Mutating a minibinder against alkyl hydroperoxide reductase

The binder covers a hydrophobic patch on alkyl hydroperoxide reductase from Bacteroidota, formed by a helix and neighboring loops and edged with charged residues, mostly lysines. All structures here are computer models, and every outcome is predicted from them rather than measured.

Target sequence: MRTIKILLALAFFISNIDLNAQSLKIGDKAPELAYNSPKEEVLKLSSLKGKYVIIDFWASWCGPCRRENPNLVKTYNKFKKQKFENGSGLEVYSVSLDRKFSSWLKAMTDDKLFWEYHVSDLKGWQSDGASIYGVRSIPQTFVIDGEGIIVAKNLKGEELNAFLNSKIAK

Starting binder, 71 residues: SDLDREIRFLIEMMLVYARRYRANNQAKKKDKDEEEEEEDEEDDEDDEEDFKDILKIMKKRLKELLEEKSQ

Folding the sequences together gives this model.
Amino acid sequence: MRTIKILLALAFFISNIDLNAQSLKIGDKAPELAYNSPKEEVLKLSSLKGKYVIIDFWASWCGPCRRENPNLVKTYNKFKKQKFENGSGLEVYSVSLDRKFSSWLKAMTDDKLFWEYHVSDLKGWQSDGASIYGVRSIPQTFVIDGEGIIVAKNLKGEELNAFLNSKIAK
Amino acid sequence: SDLDREIRFLIEMMLVYARRYRANNQAKKKDKDEEEEEEDEEDDEDDEEDFKDILKIMKKRLKELLEEKSQ
């Protein structure tokens, strides 16, 4: 009797996880990401607790991603040391949907994506991170606060800057 | 400084890429000893021209940053 209840609870939990991963909303806690950097070191999203984080899903082969990267660089440089109401500092956590290591590094260099948190499992659209976040097209971005709560989705350019300005600590 | 961080990033990525390129060459050398090469899926593998092109881009960018720092 208790074994059946435990199995049903696990099935319910698994079903809820799948649904939540497909429809992440503002106010949700950002799911963990833990993937290799180019240095083959695992970089965890949770290690950035305390900072605002832009989670950016992109790839070297994604034209719209490449065109947006200069704006992301400007935003990073503008806000990286900024104090916010619910976090201090800004980091970018870049998840690449590249399959080829050389294409990934070349694009990072060409687009001047010179921040520490770059990860990929090099599985293209089979990326575990993209699956967990329900990402089915790129570019896609999420902004999380210092507590790891999703506070914005798919903002870019001046809209992203205006949002971040509105969160500056007073 | 931001400039020092960018210089460090490029140097580290050049070292990472060089190590990965050497590891791939060792794997290809081992496979050669065993069997004939398969020709499929070459588009997804790094090759010598990709390595040269990427290093050239990184060296050019590094040179630009070092010149900027010296001003």

The binder has two helices joined by a long, highly charged loop. Its first helix lies across target Phe114, Met108, Pro38 and Phe101, while its second covers target Ser102, Leu105 and Lys106. Each design is made from the best one so far, the incumbent, and compared with it.

What does Phe9Ile + Arg20Tyr + Asp44Gly do? On the binder's first helix, Phe9 contacts target Met108 and Phe114, and Arg20 rests against target Phe101. Loop residue Asp44 forms a salt bridge with target Arg99.

Result: Predicted binding is about the same, so the starting design remains the incumbent. Ile9 touches target Phe114, Trp115 and Glu116, Tyr20 still meets Phe101, and Gly44 only grazes Lys100. A new salt bridge from binder Arg8 to target Glu116 may offset the lost one.

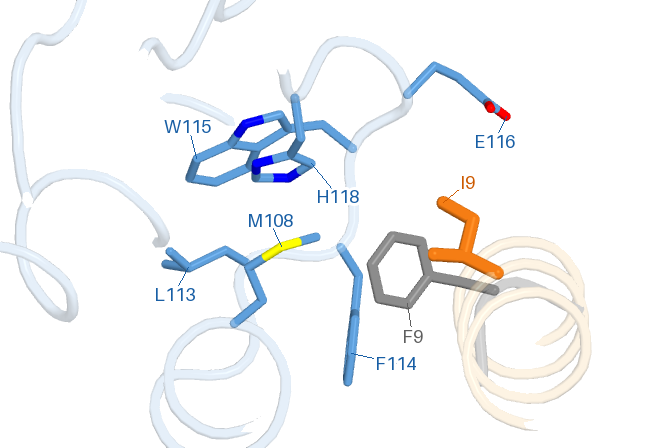
Phe9Ile near target Met108, Phe114 and Trp115, with the old side chain gray, the new one orange and target residues blue. In every panel, a dashed line is a polar contact in that particular model; the text counts only contacts that most of the models share.

How does Phe9Trp + Val16Met fare? Both sites are on the first helix, where Phe9 meets target Met108 and Phe114, and Val16 meets target Pro38, Lys39 and Phe101.

Result: The pair is expected to enhance affinity greatly, and this design becomes the incumbent. Trp9 keeps the old contacts and adds a hydrogen bond to the backbone of target Trp115, something a phenylalanine ring cannot donate. Met16 retains valine's partners, and binder Met13 now reaches target Leu105. The hydrogen bond and fuller packing are plausible causes, though neither mutation is tested alone.

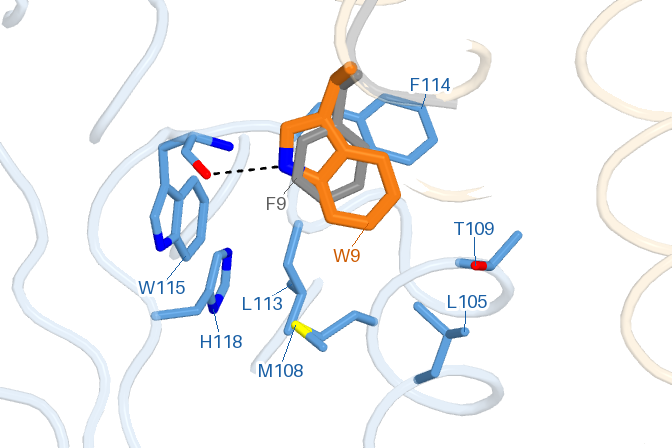
Phe9Trp beside target Met108, Phe114 and Trp115.

What follows from Glu6Lys + Ala23Arg + Leu65Tyr? Binder Glu6 lies against target Phe114. Neither Ala23, farther along the first helix, nor Leu65, on the second, has a steady target contact.

Result: Predicted binding is stronger, and all three mutations join Trp9 and Met16 in the new incumbent. Lys6 stays against target Phe114, Tyr65 joins it there, and Arg23 forms a salt bridge with target Glu40. Recruiting two idle positions probably helps, but the individual contributions cannot be separated.

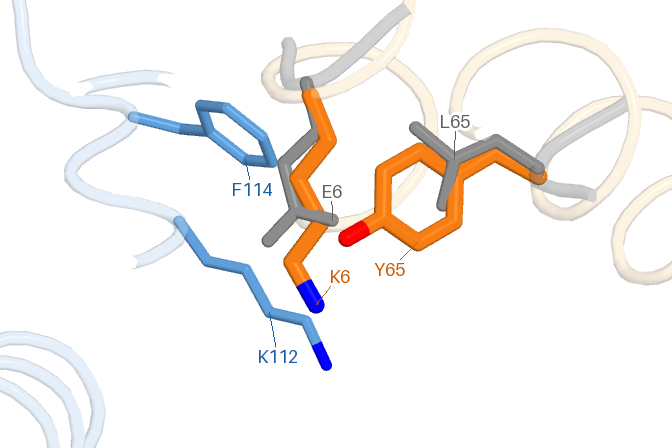
Glu6Lys and Leu65Tyr with target Lys112 and Phe114.

What is the effect of Arg20His + Asp53Ala? In the incumbent, Arg20 both lies on target Phe101 and pairs with target Glu40. Asp53, on the second helix, has no lasting contact with the target.

Result: This design is far inferior by the score and is dropped. His20 touches Phe101 but loses the salt bridge, presumably because histidine is shorter and mostly uncharged. Binder Arg5, Met16 and Asp50 also lose their links to target Asn77, Phe101 and Lys100, respectively.

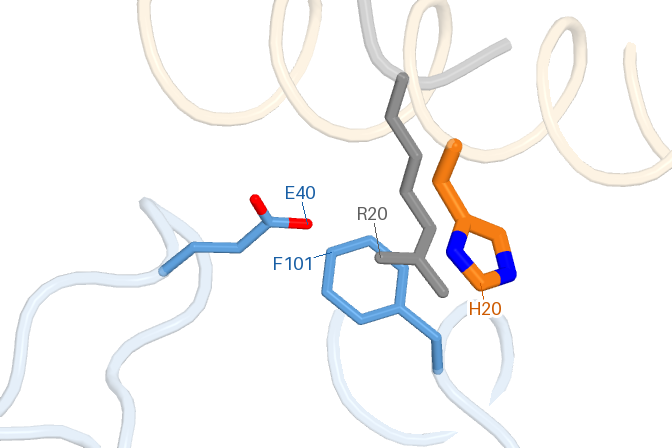
Arg20His with target Glu40 and Phe101.

How does Arg20His + Glu39Ala + Glu48Lys compare? Arg20 contacts target Glu40 and Phe101, whereas the binder's Glu39, in the loop, and Glu48, in the second helix, lack steady target partners.

Result: Predicted binding is much weaker, and the incumbent stands. Ala39 and Lys48 find no partners either, while His20 keeps only Phe101. The missing bridge to Glu40 is again the likeliest cause.

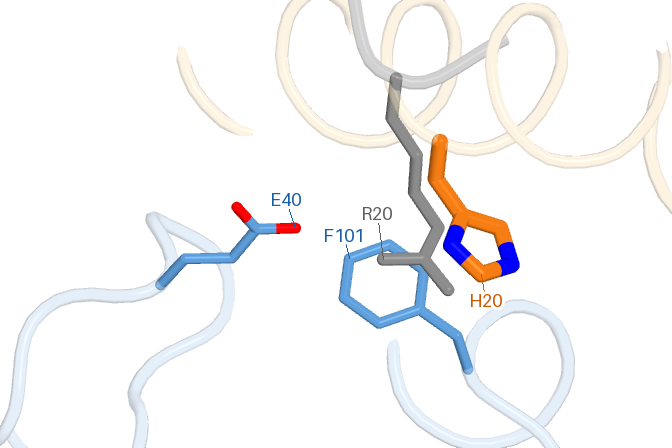
Target Glu40 and Phe101 around the Arg20His mutation.

What happens with Arg20His + Glu34Gly + Ile57Ala? Besides the arginine that meets target Glu40 and Phe101, this changes loop residue Glu34, which has no regular contact, and second-helix Ile57, which touches target Lys106.

Result: The mutations are expected to reduce affinity sharply and are not kept. His20 lacks the salt bridge, Ala57 falls short of Lys106, and binder Met16 and Tyr17 both leave target Phe101. Binder Arg19 picks up Glu40, so a substitute bridge appears insufficient when the surrounding packing loosens.

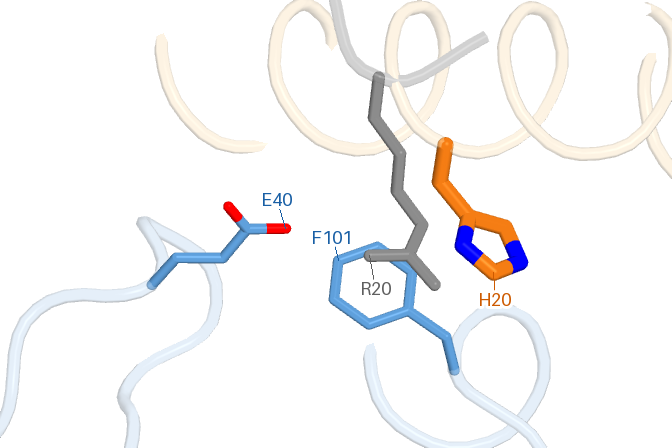
Arg20His next to target Phe101 and Glu40.

Where does Arg20His + Asp46Gln rank? Arg20 engages target Glu40 and Phe101, and the binder's loop residue Asp46 only brushes that same ring.

Result: It is far inferior by the score, leaving the incumbent in place. Gln46 makes no steady contact, and His20 holds Phe101 without Glu40. Similar losses with different companion mutations point to the histidine as the common cause.

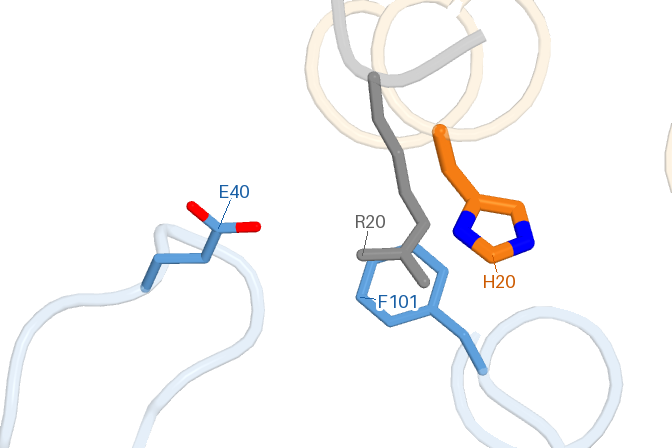
The Arg20His site, with target Glu40 and Phe101.

What does Asn25Val + Gln26Ala + Asp53Ala do? Asn25 and Gln26 sit on the binder's first helix and Asp53 on its second, none in steady contact with the target.

Result: Expected affinity is essentially unchanged, and the incumbent is retained. The new side chains also stay off the interface, and contacts gained elsewhere, including hydrogen bonding from binder Asp46 to target Ser102, bring no clear benefit. This suggests that Asp53Ala contributes little to the loss seen when it accompanies Arg20His.

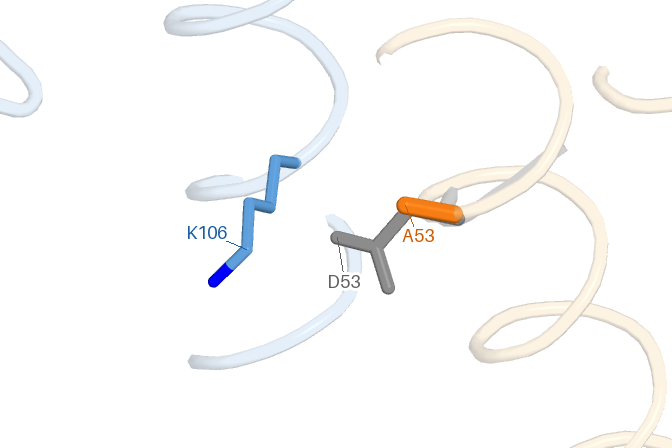
Asp53Ala with target Lys106.

How does Arg5Ala + Asp50Ala + Tyr65Lys fare? First-helix Arg5 lies on target Tyr76 and hydrogen-bonds to Asn77 and the Phe114 backbone, though it sits near the like-charged Lys80. On the second helix, Asp50 pairs with target Lys100 and hydrogen-bonds to Ser102, while Tyr65 touches target Phe114.

Result: Predicted binding is much weaker, and the design is set aside. The binder cannot be placed reliably, so its new contacts are unknown. Alanine can replace neither set of polar side-chain interactions, and losing them along with an aromatic contact may undo several anchors at once.

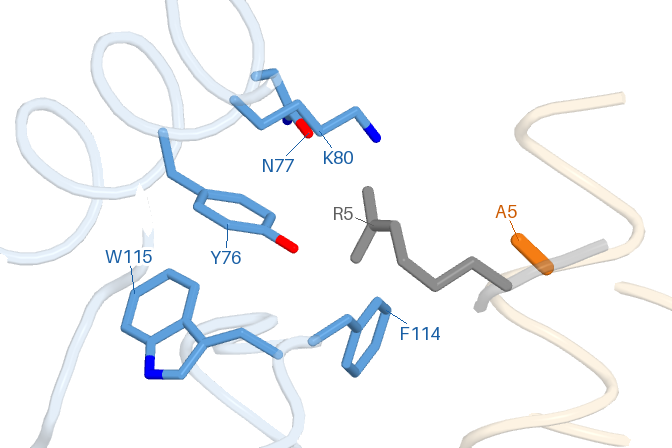
Arg5Ala among target Tyr76, Asn77, Lys80 and Phe114.

What follows from Tyr17Asn + Arg20His? These residues lie a turn apart on the first helix, Tyr17 against target Phe101 and Leu105, and Arg20 against target Phe101 and Glu40.

Result: The pair is expected to reduce affinity and is not adopted. Asn17 keeps only Leu105 and His20 only Phe101, while binder Arg19 takes over Glu40. The loss is milder than in the other histidine designs. Binder Met16 stays on Phe101 here, which may help, but the contacts do not settle the reason.

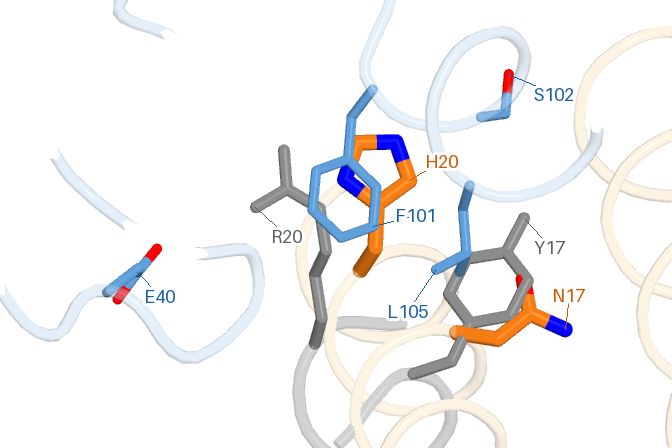
Tyr17Asn and Arg20His with target Glu40, Phe101 and Leu105.

What is the effect of Glu12Gln + Met58Asn? First-helix Glu12 forms a salt bridge with target Lys39, and second-helix Met58 rests on target Leu105.

Result: By the score this design is far inferior, so the incumbent stays. No dependable bound arrangement emerges. Glutamine lacks the charge for the bridge, and asparagine is a short, polar partner for leucine, so either change or both could be responsible.

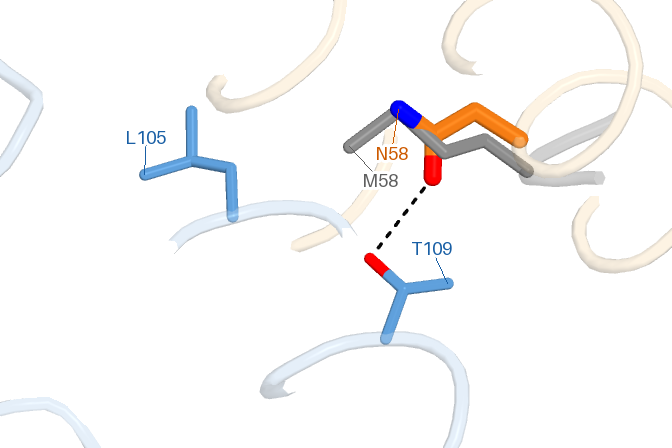
Met58Asn near target Leu105 and Thr109.

What happens with Arg5Thr + Trp9Val? On the first helix, Arg5 reaches target Tyr76, Asn77 and the Phe114 backbone. Trp9 nestles against target Met108, Phe114 and Trp115, hydrogen-bonding to the backbone of the last.

Result: A large reduction in affinity is expected, and neither mutation is kept. The modeled complex is too uncertain for contacts to be read. Both replacements are short and beta-branched, so they probably cannot span the same distances, and they may also suit the helix less well.

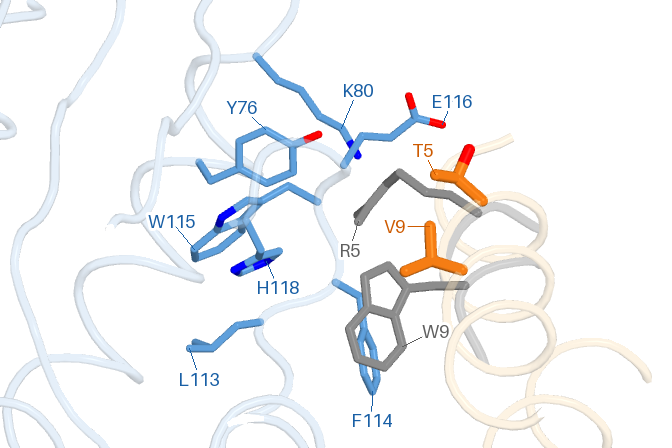
Arg5Thr and Trp9Val with target Tyr76, Phe114 and Trp115.

How does Trp9Leu + Leu10Gln + Met13Ile compare? Along the first helix, Trp9 contacts target Met108, Phe114 and Trp115, Leu10 touches target Phe114, and Met13 meets target Pro38 and Leu105.

Result: Predicted binding is far weaker, and the incumbent holds. The binder's position on the target is unresolved. Leucine cannot supply tryptophan's hydrogen bond, glutamine brings polarity to a hydrophobic patch, and isoleucine is less adaptable than methionine. Any of these might contribute.

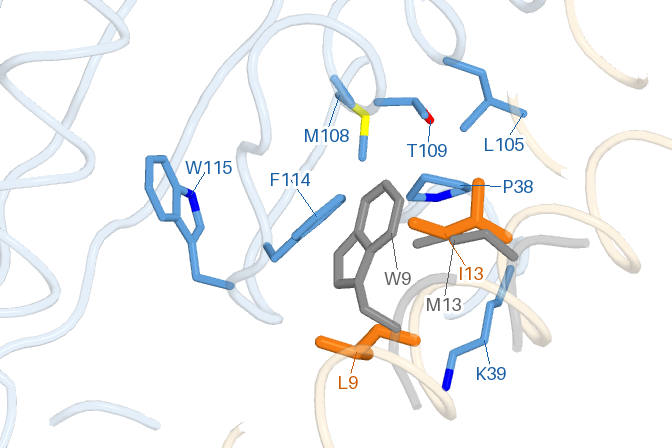
Trp9Leu and Met13Ile with target Pro38, Leu105, Met108 and Phe114.

Where does Trp9Met + Arg20Met + Asp50Arg rank? Binder Trp9 sits by target Met108, Phe114 and Trp115, Arg20 by target Glu40 and Phe101, and Asp50 by target Lys100 and Ser102.

Result: It is much inferior by the score and is discarded, with no trustworthy model of the contacts. Methionine offers neither tryptophan's hydrogen-bond donor nor arginine's charge, and Arg50 would probably face repulsion from target Lys100.

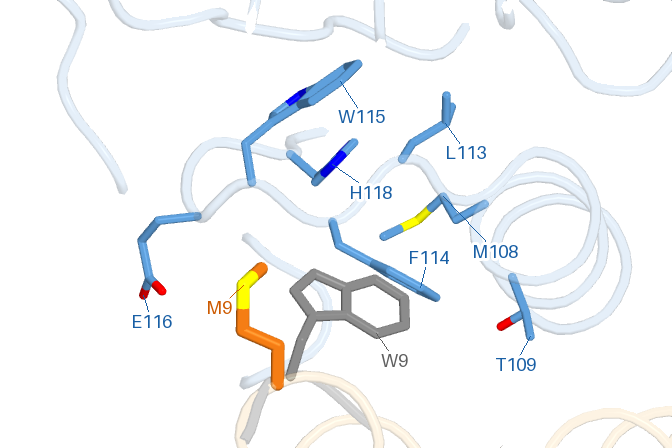
Trp9Met beside target Met108, Phe114 and Trp115.

What does Trp9Phe + Arg20Tyr + Asp53Trp do? Binder Trp9 combines hydrophobic packing with a hydrogen bond to the target's Trp115 backbone, Arg20 meets target Glu40 and Phe101, and Asp53 has no steady partner.

Result: The mutations are expected to reduce affinity greatly and are not carried forward. The binder has no reliable placement. Phe9 and Tyr20 each appear in earlier complexes, but here they would remove a hydrogen bond and a salt bridge that the starting design lacks anyway. That could explain the loss, although the bulky Trp53 may share the blame.

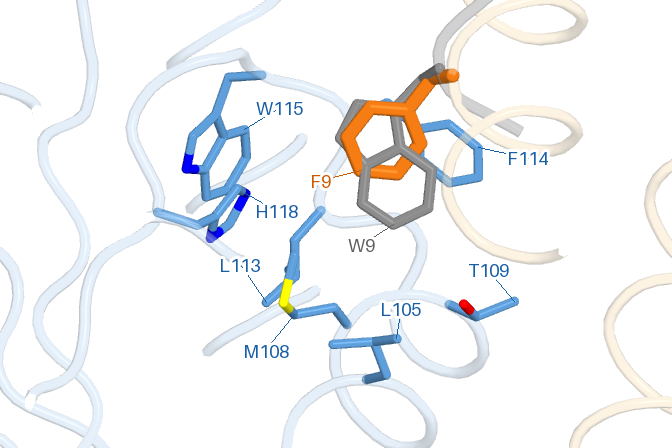
Trp9Phe near target Met108, Phe114 and Trp115.

The best design overall is Glu6Lys + Phe9Trp + Val16Met + Ala23Arg + Leu65Tyr. Its predicted binding is far stronger than that of the starting binder, and its interface is modeled with confidence.

Final sequence: SDLDRKIRWLIEMMLMYARRYRRNNQAKKKDKDEEEEEEDEEDDEDDEEDFKDILKIMKKRLKEYLEEKSQ

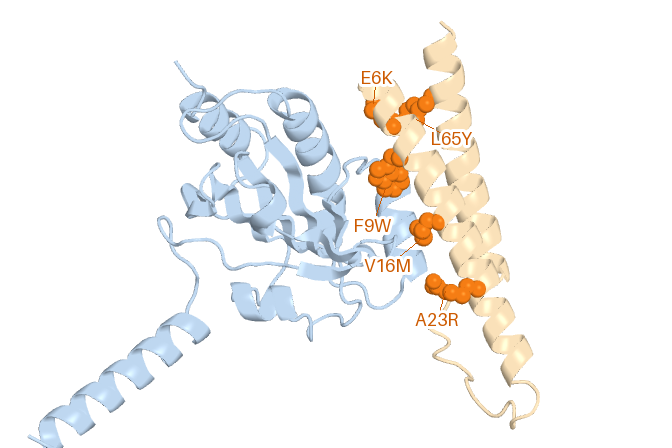
The final complex, with the target pale blue, the binder pale orange and side chains that differ from the start as orange spheres.

The predictions favor a binder whose first helix covers the hydrophobic patch with large side chains. Tryptophan at position 9 supplies both packing and a hydrogen bond to the target backbone, while Met13, Met16 and Tyr17 cover target Pro38, Phe101 and Leu105. Binder Lys6, Leu10 and Tyr65 gather around target Phe114, and hydrophobic residues at binder positions 54, 57 and 58 cover target Leu105 and Lys106.

Around this core, the predictions favor matched polar partners: arginines at positions 20 and 23 for target Glu40, acidic residues at 12 and 50 for target Lys39 and Lys100, and a long hydrogen-bond donor at 5. They argue most consistently against histidine at 20. They also disfavor shrinking Trp9, making the hydrophobic contacts polar, and removing or reversing paired charges, though that evidence comes from combined mutations. Changes at positions 25, 26 and 53 that stay clear of the target offer no predicted gain.